Computed binder variants against a mycobacterial tryptophanase

The target was tryptophanase from Mycolicibacterium iranicum, in a sequence that may be only one domain of the protein.

Target sequence: MLESELAWHLADEYGDRFTAADRSTVFVHIGAGDFAEAISFLLEVCARQRISLTAEALASLTEWLRVYDRSADFGAAVARVAG

The binder was a 94-residue miniprotein, and the first parent was this starting design: SNLVSDEVVEKLFKMLEKIAGKIVSEEEAKKQIEKIQKYAEEQGLEVVEARETPLIMLLTIEVEYKGNKYNVVVLFEKEDGELTVIIKLIKRLR

Folding the sequences together gives this model.
Amino acid sequence: MLESELAWHLADEYGDRFTAADRSTVFVHIGAGDFAEAISFLLEVCARQRISLTAEALASLTEWLRVYDRSADFGAAVARVAG
Amino acid sequence: SNLVSDEVVEKLFKMLEKIAGKIVSEEEAKKQIEKIQKYAEEQGLEVVEARETPLIMLLTIEVEYKGNKYNVVVLFEKEDGELTVIIKLIKRLR
Repeated sequence: MLESELAWHLADEYGDRFTAADRSTVFVHIGAGDFAEAISFLLEVCARQRISLTAEALASLTEWLRVYDRSADFGAAVARVAG
Repeated sequence: SNLVSDEVVEKLFKMLEKIAGKIVSEEEAKKQIEKIQKYAEEQGLEVVEARETPLIMLLTIEVEYKGNKYNVVVLFEKEDGELTVIIKLIKRLR
């Protein structure tokens, strides 16, 4: 799954649970082409609101960390929402 | 390219200023998106994203203005049958 496709998928799947301000921030990042930043912000919101991600979403995020070499910058954020 | 003048971009900004921050119907949002997208295409501005989901309608236009490159993000956020218009100008670093 492309980084852009992952960002859009997560935003569409979880965005209705966020505040309007947080949702807007995610989609502005996506609109600007800042997909890693969009995913990172989304994960922070999910962690803050204690929103559990599906097993499928976590698998996609784990692959994203590996394929896009994002583990150093975003591995902790993914681990936080895994639990 | 630099084929698009600053005046063309300024007209786009004026179109966006008229709607920024407003709450509009879905019909009005679609009308505005069509108007903006048609203007961009006619003037040679590059539309790099045009998408509607259950949560939003989104249009992104790449512009160069006074020597700087920007993504103009036009976001319509859906809430209870109405849409809030959010306009952001995001400077590109390349």

Every structure and every ranking below was computed by a structure prediction model, and none was measured in the laboratory.

The first variant carried threonine in place of Val73, on the binder's fourth strand. It ranked far lower than the parent, which was kept. In the parent, Val73 lay against Gly31 and Ala32 of the target, a small and mostly nonpolar patch. With threonine there, the model could not settle on a placement for the binder, so the new contacts cannot be read. Threonine is close to valine in size but carries a hydroxyl group, and a likely reason for the drop is the cost of turning that polar group toward a nonpolar surface.

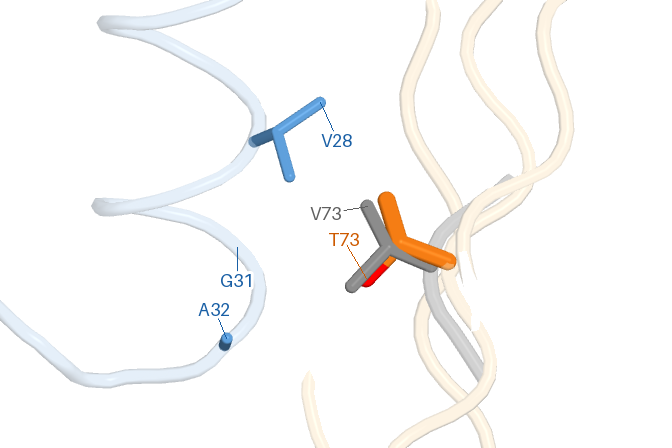
Threonine in place of the binder's Val73, with the old side chain in gray, the new one in orange and the target's Val28, Gly31 and Ala32 in blue. Only one of the repeated predictions is pictured each time, with dashes for its possible hydrogen bonds; some don't hold up in repeat predictions, and the text doesn't count them.

The next variant combined four replacements: isoleucine in place of Glu49, serine in place of Thr53, glutamate in place of Thr60 and arginine in place of Glu77. Predicted binding was far weaker, and the parent stayed. In the parent, Glu49 rested on the target's Trp8, while Thr53 touched Trp8 and Asp12 and hydrogen-bonded to Asp12. Thr60 used its side chain to hydrogen-bond to the backbone of Gly31, and Glu77 formed a salt bridge with Arg23 and a hydrogen bond to Ser24. No dependable arrangement was predicted for the variant. Arginine at position 77 would have set a positive charge near the target's Arg23, which probably hurt, but the four changes came together and the blame cannot be divided.

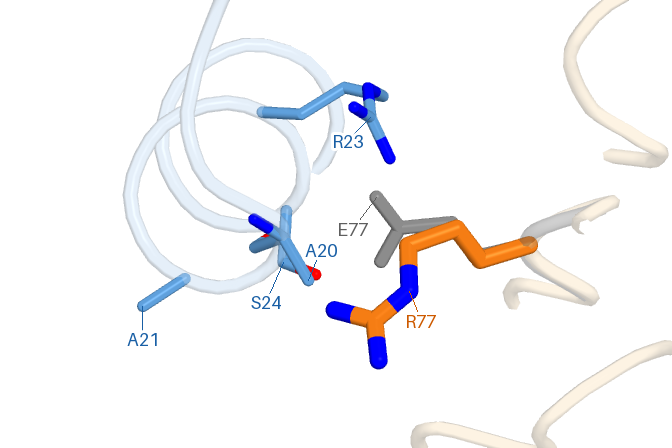
Arginine in place of the binder's Glu77, laid onto the earlier design's pose, near the target's Ala20, Ala21, Arg23 and Ser24.

Leucine in place of Lys88, on the fifth strand, was then tried alone. By the score this variant was far inferior, and the parent was retained. Lys88 had lain against the target's Val28, and Leu88 did the same. The differences appeared elsewhere: the binder's Leu55 lost Asp12 and picked up Arg23, and Val73 no longer touched Ala32. A nonpolar side chain beside a valine is reasonable chemistry, so the contact at position 88 itself does not explain so large a drop.

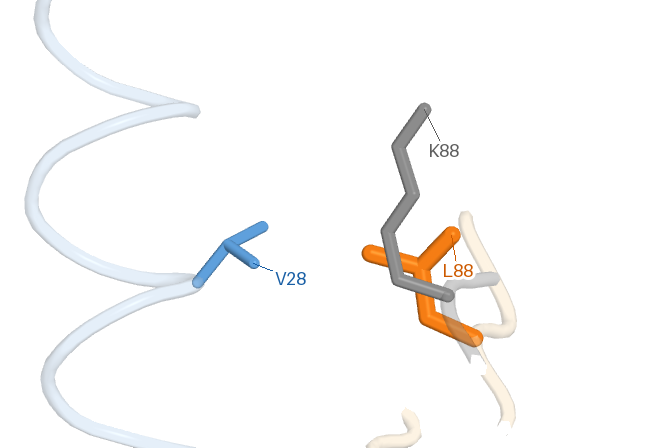
Leucine in place of the binder's Lys88, beside the target's Val28.

The same position was tested again with tyrosine in place of Lys88. The modelled interaction became much weaker, and the parent did not change. Tyr88 kept the contact with the target's Val28, just as lysine and leucine had. Again the binder's Val73 lost its contact with Ala32. That shared loss may be part of the story, but the listed contacts do not show why either replacement should have cost so much.

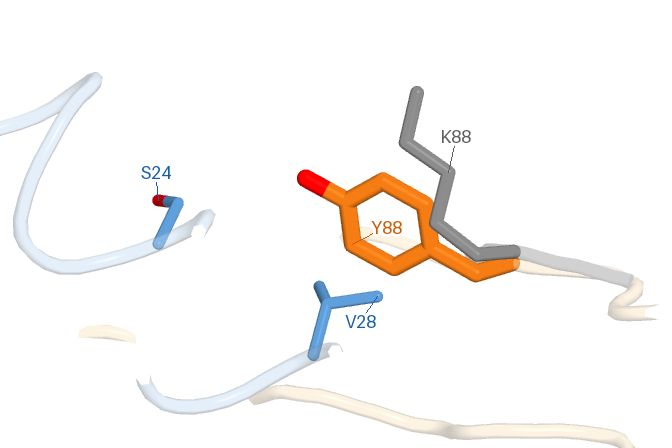
Tyrosine in place of the binder's Lys88, with the target's Ser24 and Val28.

Another variant brought four replacements together: glutamine in place of Glu49, arginine in place of Leu55, valine in place of Leu75 and valine in place of Ile86. It fell far below the parent, which was kept. Leu55, in a loop, had touched the target's Asp12, Gly15, Asp16 and Phe27. Leu75 had lain against Ser24 and Phe27, Glu49 against Trp8, and Ile86 had only grazed Ser24. The model gave no trustworthy placement for the variant. Arginine might have been expected to suit the two aspartates near position 55, but its charge probably sat poorly beside Phe27. The other three changes could have contributed as well.

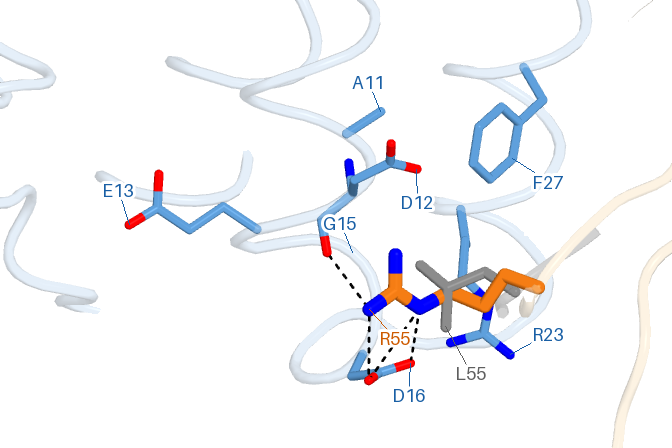
Arginine in place of the binder's Leu55, with the target's Ala11, Asp12, Glu13, Gly15, Asp16, Arg23 and Phe27.

Glutamate in place of Arg51, on the second strand, was the only change in the following variant. It ranked lower, by a clear margin though not among the largest drops, and the parent stayed. Arg51 had lain across the target's Trp8. In the variant the binder was modelled in a different pose, and Glu51 held no lasting contact with the target. The target's Glu5 is close to Trp8 in the same helix, so swapping a positive charge for a negative one probably made this edge of the site less welcoming.

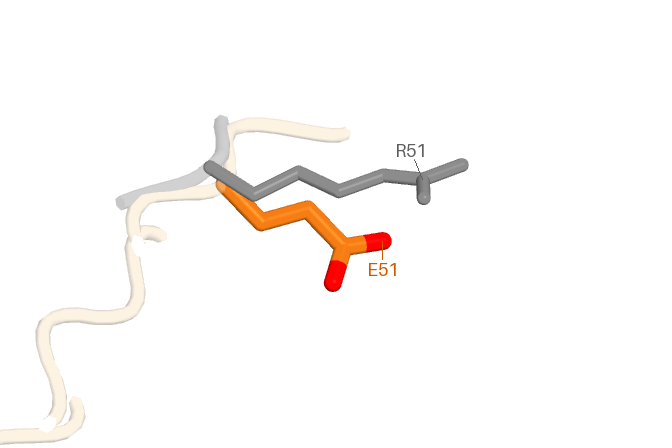
Glutamate in place of the binder's Arg51, with the old binder laid onto the new pose and no target residue close enough to be drawn.

Position 51 was tried once more, with leucine in place of Arg51. Predicted binding was much weaker, and the parent was unchanged. Leucine could in principle have met the target's Trp8 through nonpolar contact, but no reliable pose emerged, so whether it did is unknown. Like glutamate, leucine lacks arginine's positive charge, and that loss near the acidic Glu5 is a plausible common reason for both results.

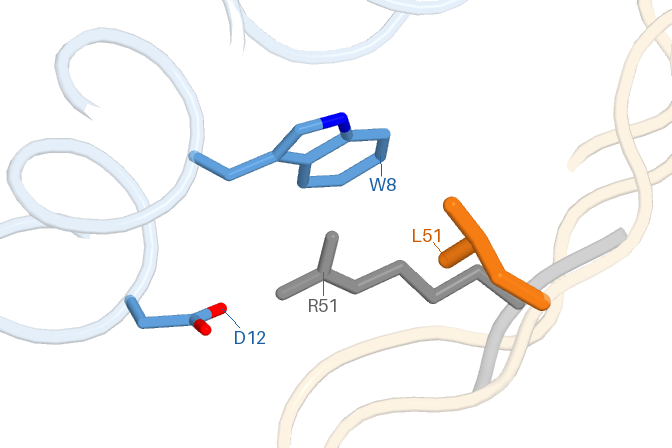
Leucine in place of the binder's Arg51, with the target's Trp8 and Asp12.

Next came lysine in place of Thr53, also on the second strand. The variant was far inferior by the score, and the parent was kept. Thr53 had touched Trp8 and Asp12 and hydrogen-bonded to Asp12. Lys53 kept both neighbors and exchanged the hydrogen bond for a salt bridge with Asp12, which looks like a gain when viewed alone. Meanwhile the binder's Leu55 lost Asp12, Gly15 and Phe27. The longer lysine probably did not fit without disturbing the nearby loop, so a new charge pair came at the expense of a broader nonpolar contact.

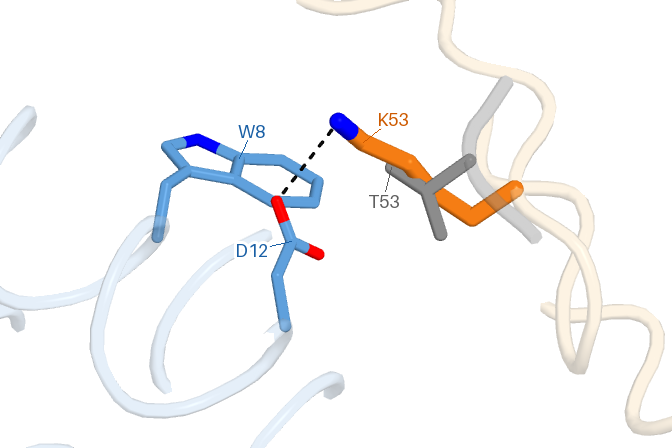
Lysine in place of the binder's Thr53, with the target's Trp8 and Asp12.

Four replacements followed in one variant: alanine in place of Glu49, phenylalanine in place of Arg51, asparagine in place of Leu55 and tryptophan in place of Asn71. Its rank was far lower, and the parent remained. Glu49 and Arg51 had both rested on the target's Trp8, and Leu55 had filled the space around Asp12, Gly15, Asp16 and Phe27. Asn71 had used its side chain to hydrogen-bond to the backbone of Ala32, which tryptophan would be poorly suited to replace. The model found no convincing placement, and the separate effects cannot be untangled.

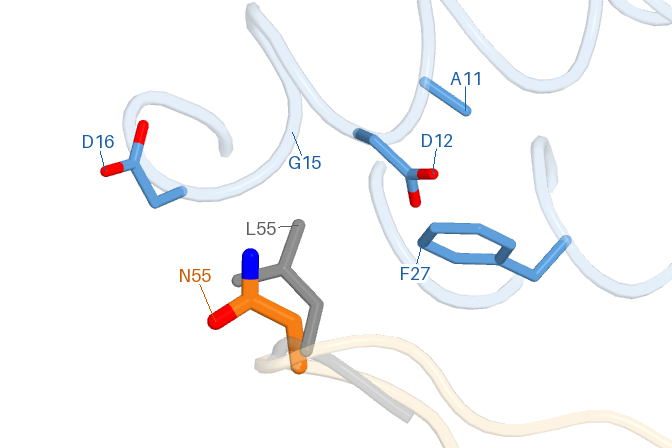
Asparagine in place of the binder's Leu55, laid onto the earlier design's pose, with the target's Ala11, Asp12, Gly15, Asp16 and Phe27.

The next variant had valine in place of Ile56, on the third strand. It ranked higher than the parent and became the new parent, so Val56 was carried forward. Both side chains touched the target's Trp8 and Phe27, which means the direct contact was kept with a slightly smaller group. Elsewhere, the binder's Arg51 gained a salt bridge with Glu5, while Leu75 lost its contact with Ser24. The smaller valine may have let the strands settle a little differently, with the new charge pair outweighing the lost contact.

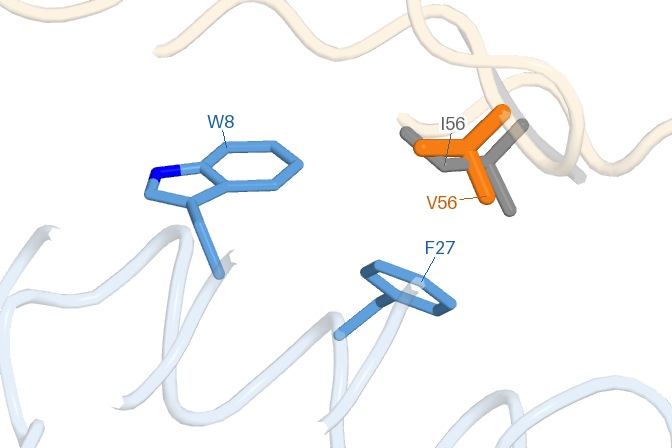
Valine in place of the binder's Ile56, with the target's Trp8 and Phe27.

On that parent, four replacements were combined: glutamate in place of Lys14, arginine in place of Glu49, glutamine in place of Glu77 and proline in place of Leu93. The modelled interaction grew stronger, and all four were carried into the new parent. Glu49 had rested on Trp8, whereas the side chain of Arg49 hydrogen-bonded to the backbone of Ile30 and Gly31 and lay against Gly31. Glu77 had paired with Arg23 and hydrogen-bonded to Ser24. Gln77 gave up that salt bridge, but its side chain hydrogen-bonded to the backbone of Ala20 and Ser24 and it still touched Arg23 and Ser24. The binder's Leu75 regained Ser24, and Arg92 formed a salt bridge with Asp34. Positions 14 and 93 had no steady contact with the target before or after. The added polar contacts probably helped, but no single replacement can be credited.

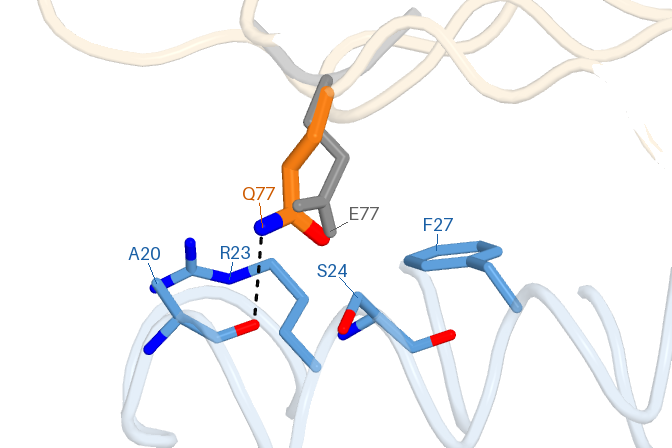
Glutamine in place of the binder's Glu77, with the target's Ala20, Arg23, Ser24 and Phe27.

A further variant joined leucine in place of Arg49, isoleucine in place of Leu58, glutamate in place of Val73 and alanine in place of Arg92. Predicted binding dropped steeply, and the parent held. Arg49 had its hydrogen bonds to the backbone of Ile30 and Gly31, Leu58 touched Trp8, Phe27 and Gly31, Val73 lay on Gly31 and Ala32, and Arg92 paired with Asp34. No secure pose was produced. A charged glutamate against the nonpolar patch at Gly31 and Ala32 was probably unfavorable, though the other three changes were never separated from it.

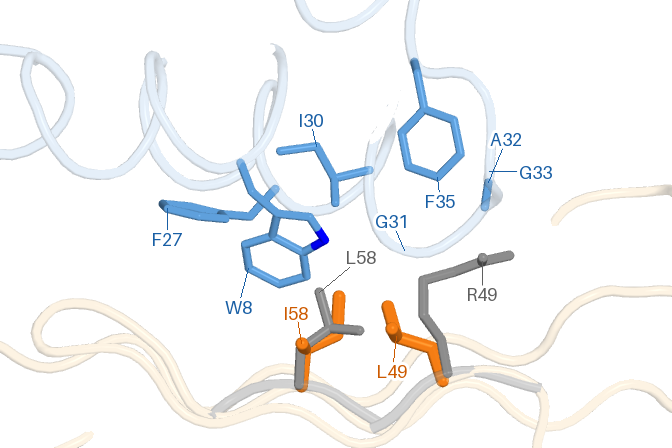
Leucine in place of the binder's Arg49 and isoleucine in place of Leu58, laid onto the earlier design's pose, with the target's Trp8, Phe27, Ile30, Gly31, Ala32, Gly33 and Phe35.

Tyrosine in place of Leu55 was then examined by itself. The variant ranked far lower, leaving the parent as it was. Leu55 had reached Asp12, Gly15, Asp16 and Phe27 together. Tyr55 stayed against the two aspartates but lost Gly15 and Phe27. The bulkier ring probably did not fit the space that leucine had filled.

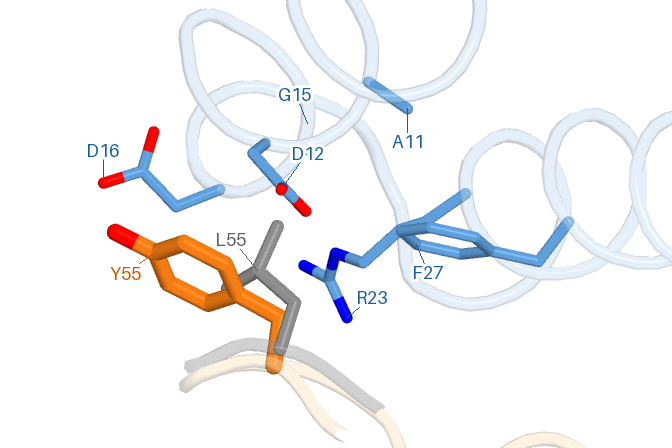
Tyrosine in place of the binder's Leu55, with the target's Ala11, Asp12, Gly15, Asp16, Arg23 and Phe27.

Tryptophan in place of Leu55 was grouped with isoleucine in place of Leu75, threonine in place of Ile86 and serine in place of Ile90. By the score the variant was much inferior, and the parent was kept. Trp55 only skimmed Asp12, Asp16 and Phe27. Ile75 kept Phe27 and gained Val28 but lost Ser24, Thr86 grazed Ser24 as isoleucine had, and Ser90 made a fainter contact with Ala32 than Ile90. The binder's Thr53 also lost its hydrogen bond to Asp12. Excess size at position 55 is again a likely contributor, alongside three changes that cannot be ruled out.

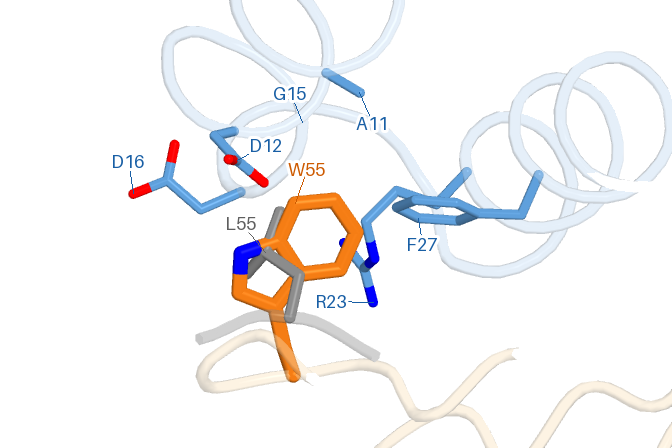
Tryptophan in place of the binder's Leu55, with the target's Ala11, Asp12, Gly15, Asp16, Arg23 and Phe27.

Histidine in place of Arg92, in the loop near the binder's C-terminal end, came next. It ranked about level with the parent, which was retained. Arg92 had formed a salt bridge with the target's Asp34, and His92 made no steady contact at all. The binder's Asn71 gained a contact with Ala32. The salt bridge therefore seems to have added little to the prediction, perhaps because it lay in a loop at the edge of the site.

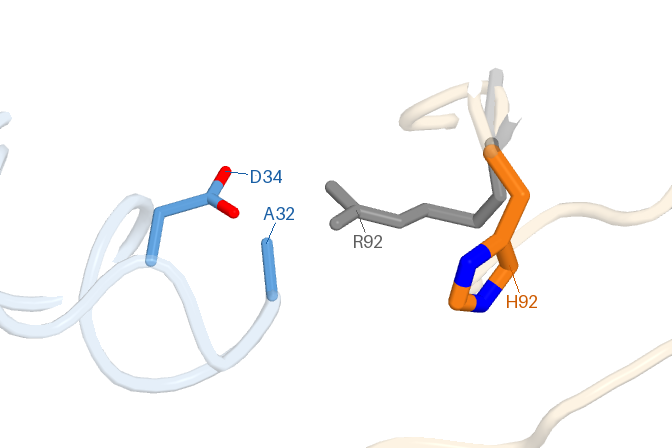
Histidine in place of the binder's Arg92, with the target's Ala32 and Asp34.

Another group consisted of arginine in place of Gln77, methionine in place of Ile86, methionine in place of Ile90 and lysine in place of Arg92. The modelled interaction was plainly weaker, and the parent stayed. Gln77 had hydrogen-bonded to the backbone of Ala20 and Ser24. Arg77 kept a hydrogen bond to Ser24 but stood close to the target's Arg23, and repulsion between these like charges is a probable cost. Met86 gained Val28, Met90 lost Ala32, and Lys92 lost the salt bridge with Asp34. New contacts from Asn71 and Lys88 to Ala32 did not make up the difference.

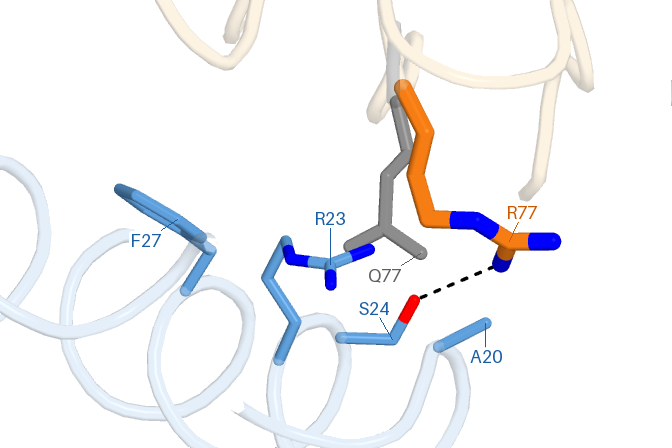
Arginine in place of the binder's Gln77, with the target's Ala20, Arg23, Ser24 and Phe27.

The last variant combined serine in place of Val73, phenylalanine in place of Leu75, asparagine in place of Glu79 and tyrosine in place of Arg92. Predicted binding was far weaker, and the parent was not replaced. Ser73 only brushed Gly31 and Ala32, where valine had fitted closely. Phe75 kept Phe27 and gained Val28 but lost Ser24, and Asn79 had a hydrogen bond to Arg23 in place of a salt bridge. Tyr92 lost Asp34, although the binder's Arg94 took up that pairing. Leu55 lost Asp12, Leu58 lost Phe27, and Asn71 lost its hydrogen bond to the backbone of Ala32. The smaller, polar serine probably left the patch at Gly31 and Ala32 poorly covered, but the share owed to each change is unknown.

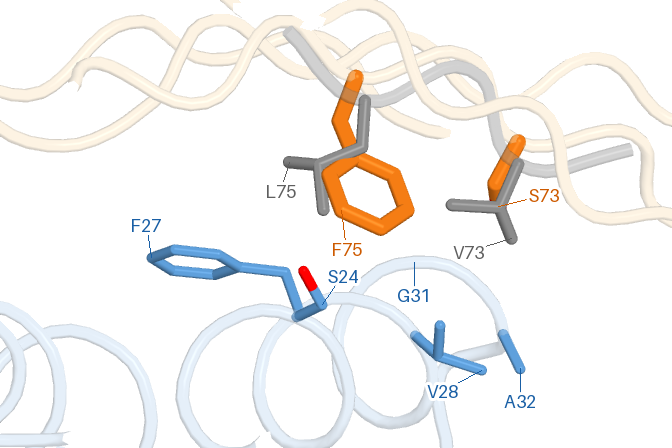
Phenylalanine in place of the binder's Leu75 and serine in place of Val73, with the target's Ser24, Phe27, Val28, Gly31 and Ala32.

The best design overall was therefore the parent carrying Glu14, Arg49, Val56, Gln77 and Pro93, which ranked far higher than the starting design: SNLVSDEVVEKLFEMLEKIAGKIVSEEEAKKQIEKIQKYAEEQGLEVVRARETPLVMLLTIEVEYKGNKYNVVVLFQKEDGELTVIIKLIKRPR

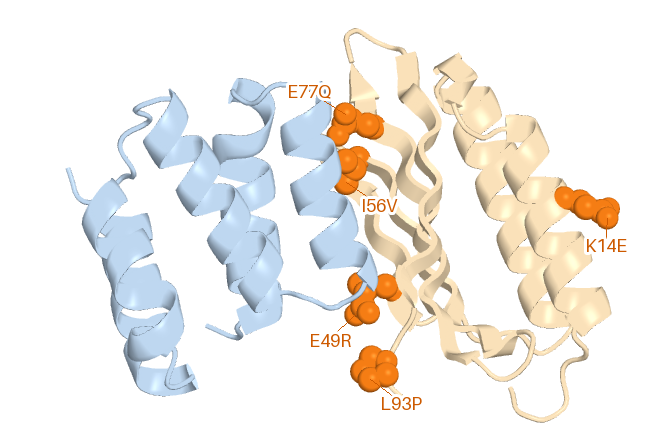
The whole final complex, with the target in pale blue, the binder in pale orange and the side chains that differ from the start shown as orange spheres.

Taken together, the predictions favored a binder that matched a mixed surface. Around the target's Trp8, Asp12 and Phe27, they favored leucine at position 55, since tyrosine alone ranked far lower and every group with another residue there also failed. Threonine suited position 53 better than lysine, and valine suited position 56 better than isoleucine. Arginine was favored at position 51, near Glu5 and Trp8, over both leucine and glutamate. Beside Gly31 and Ala32, position 73 called for a nonpolar valine, and even threonine was heavily penalized. Lysine was favored at position 88 for reasons the contacts do not reveal.

Other lessons are less certain because the changes came in groups. Arginine at position 49 and glutamine at position 77 arrived together in a stronger variant, and both groups with arginine at position 77, near the target's Arg23, ranked lower. Leucine at positions 58 and 75 and asparagine at position 71 were best left alone, though none was tested singly. Position 92 tolerated histidine. For this target, the predictions advise against bulky or polar side chains at position 55, polar ones at position 73 and added positive charge beside Arg23. They also warn that one attractive new contact can cost several others.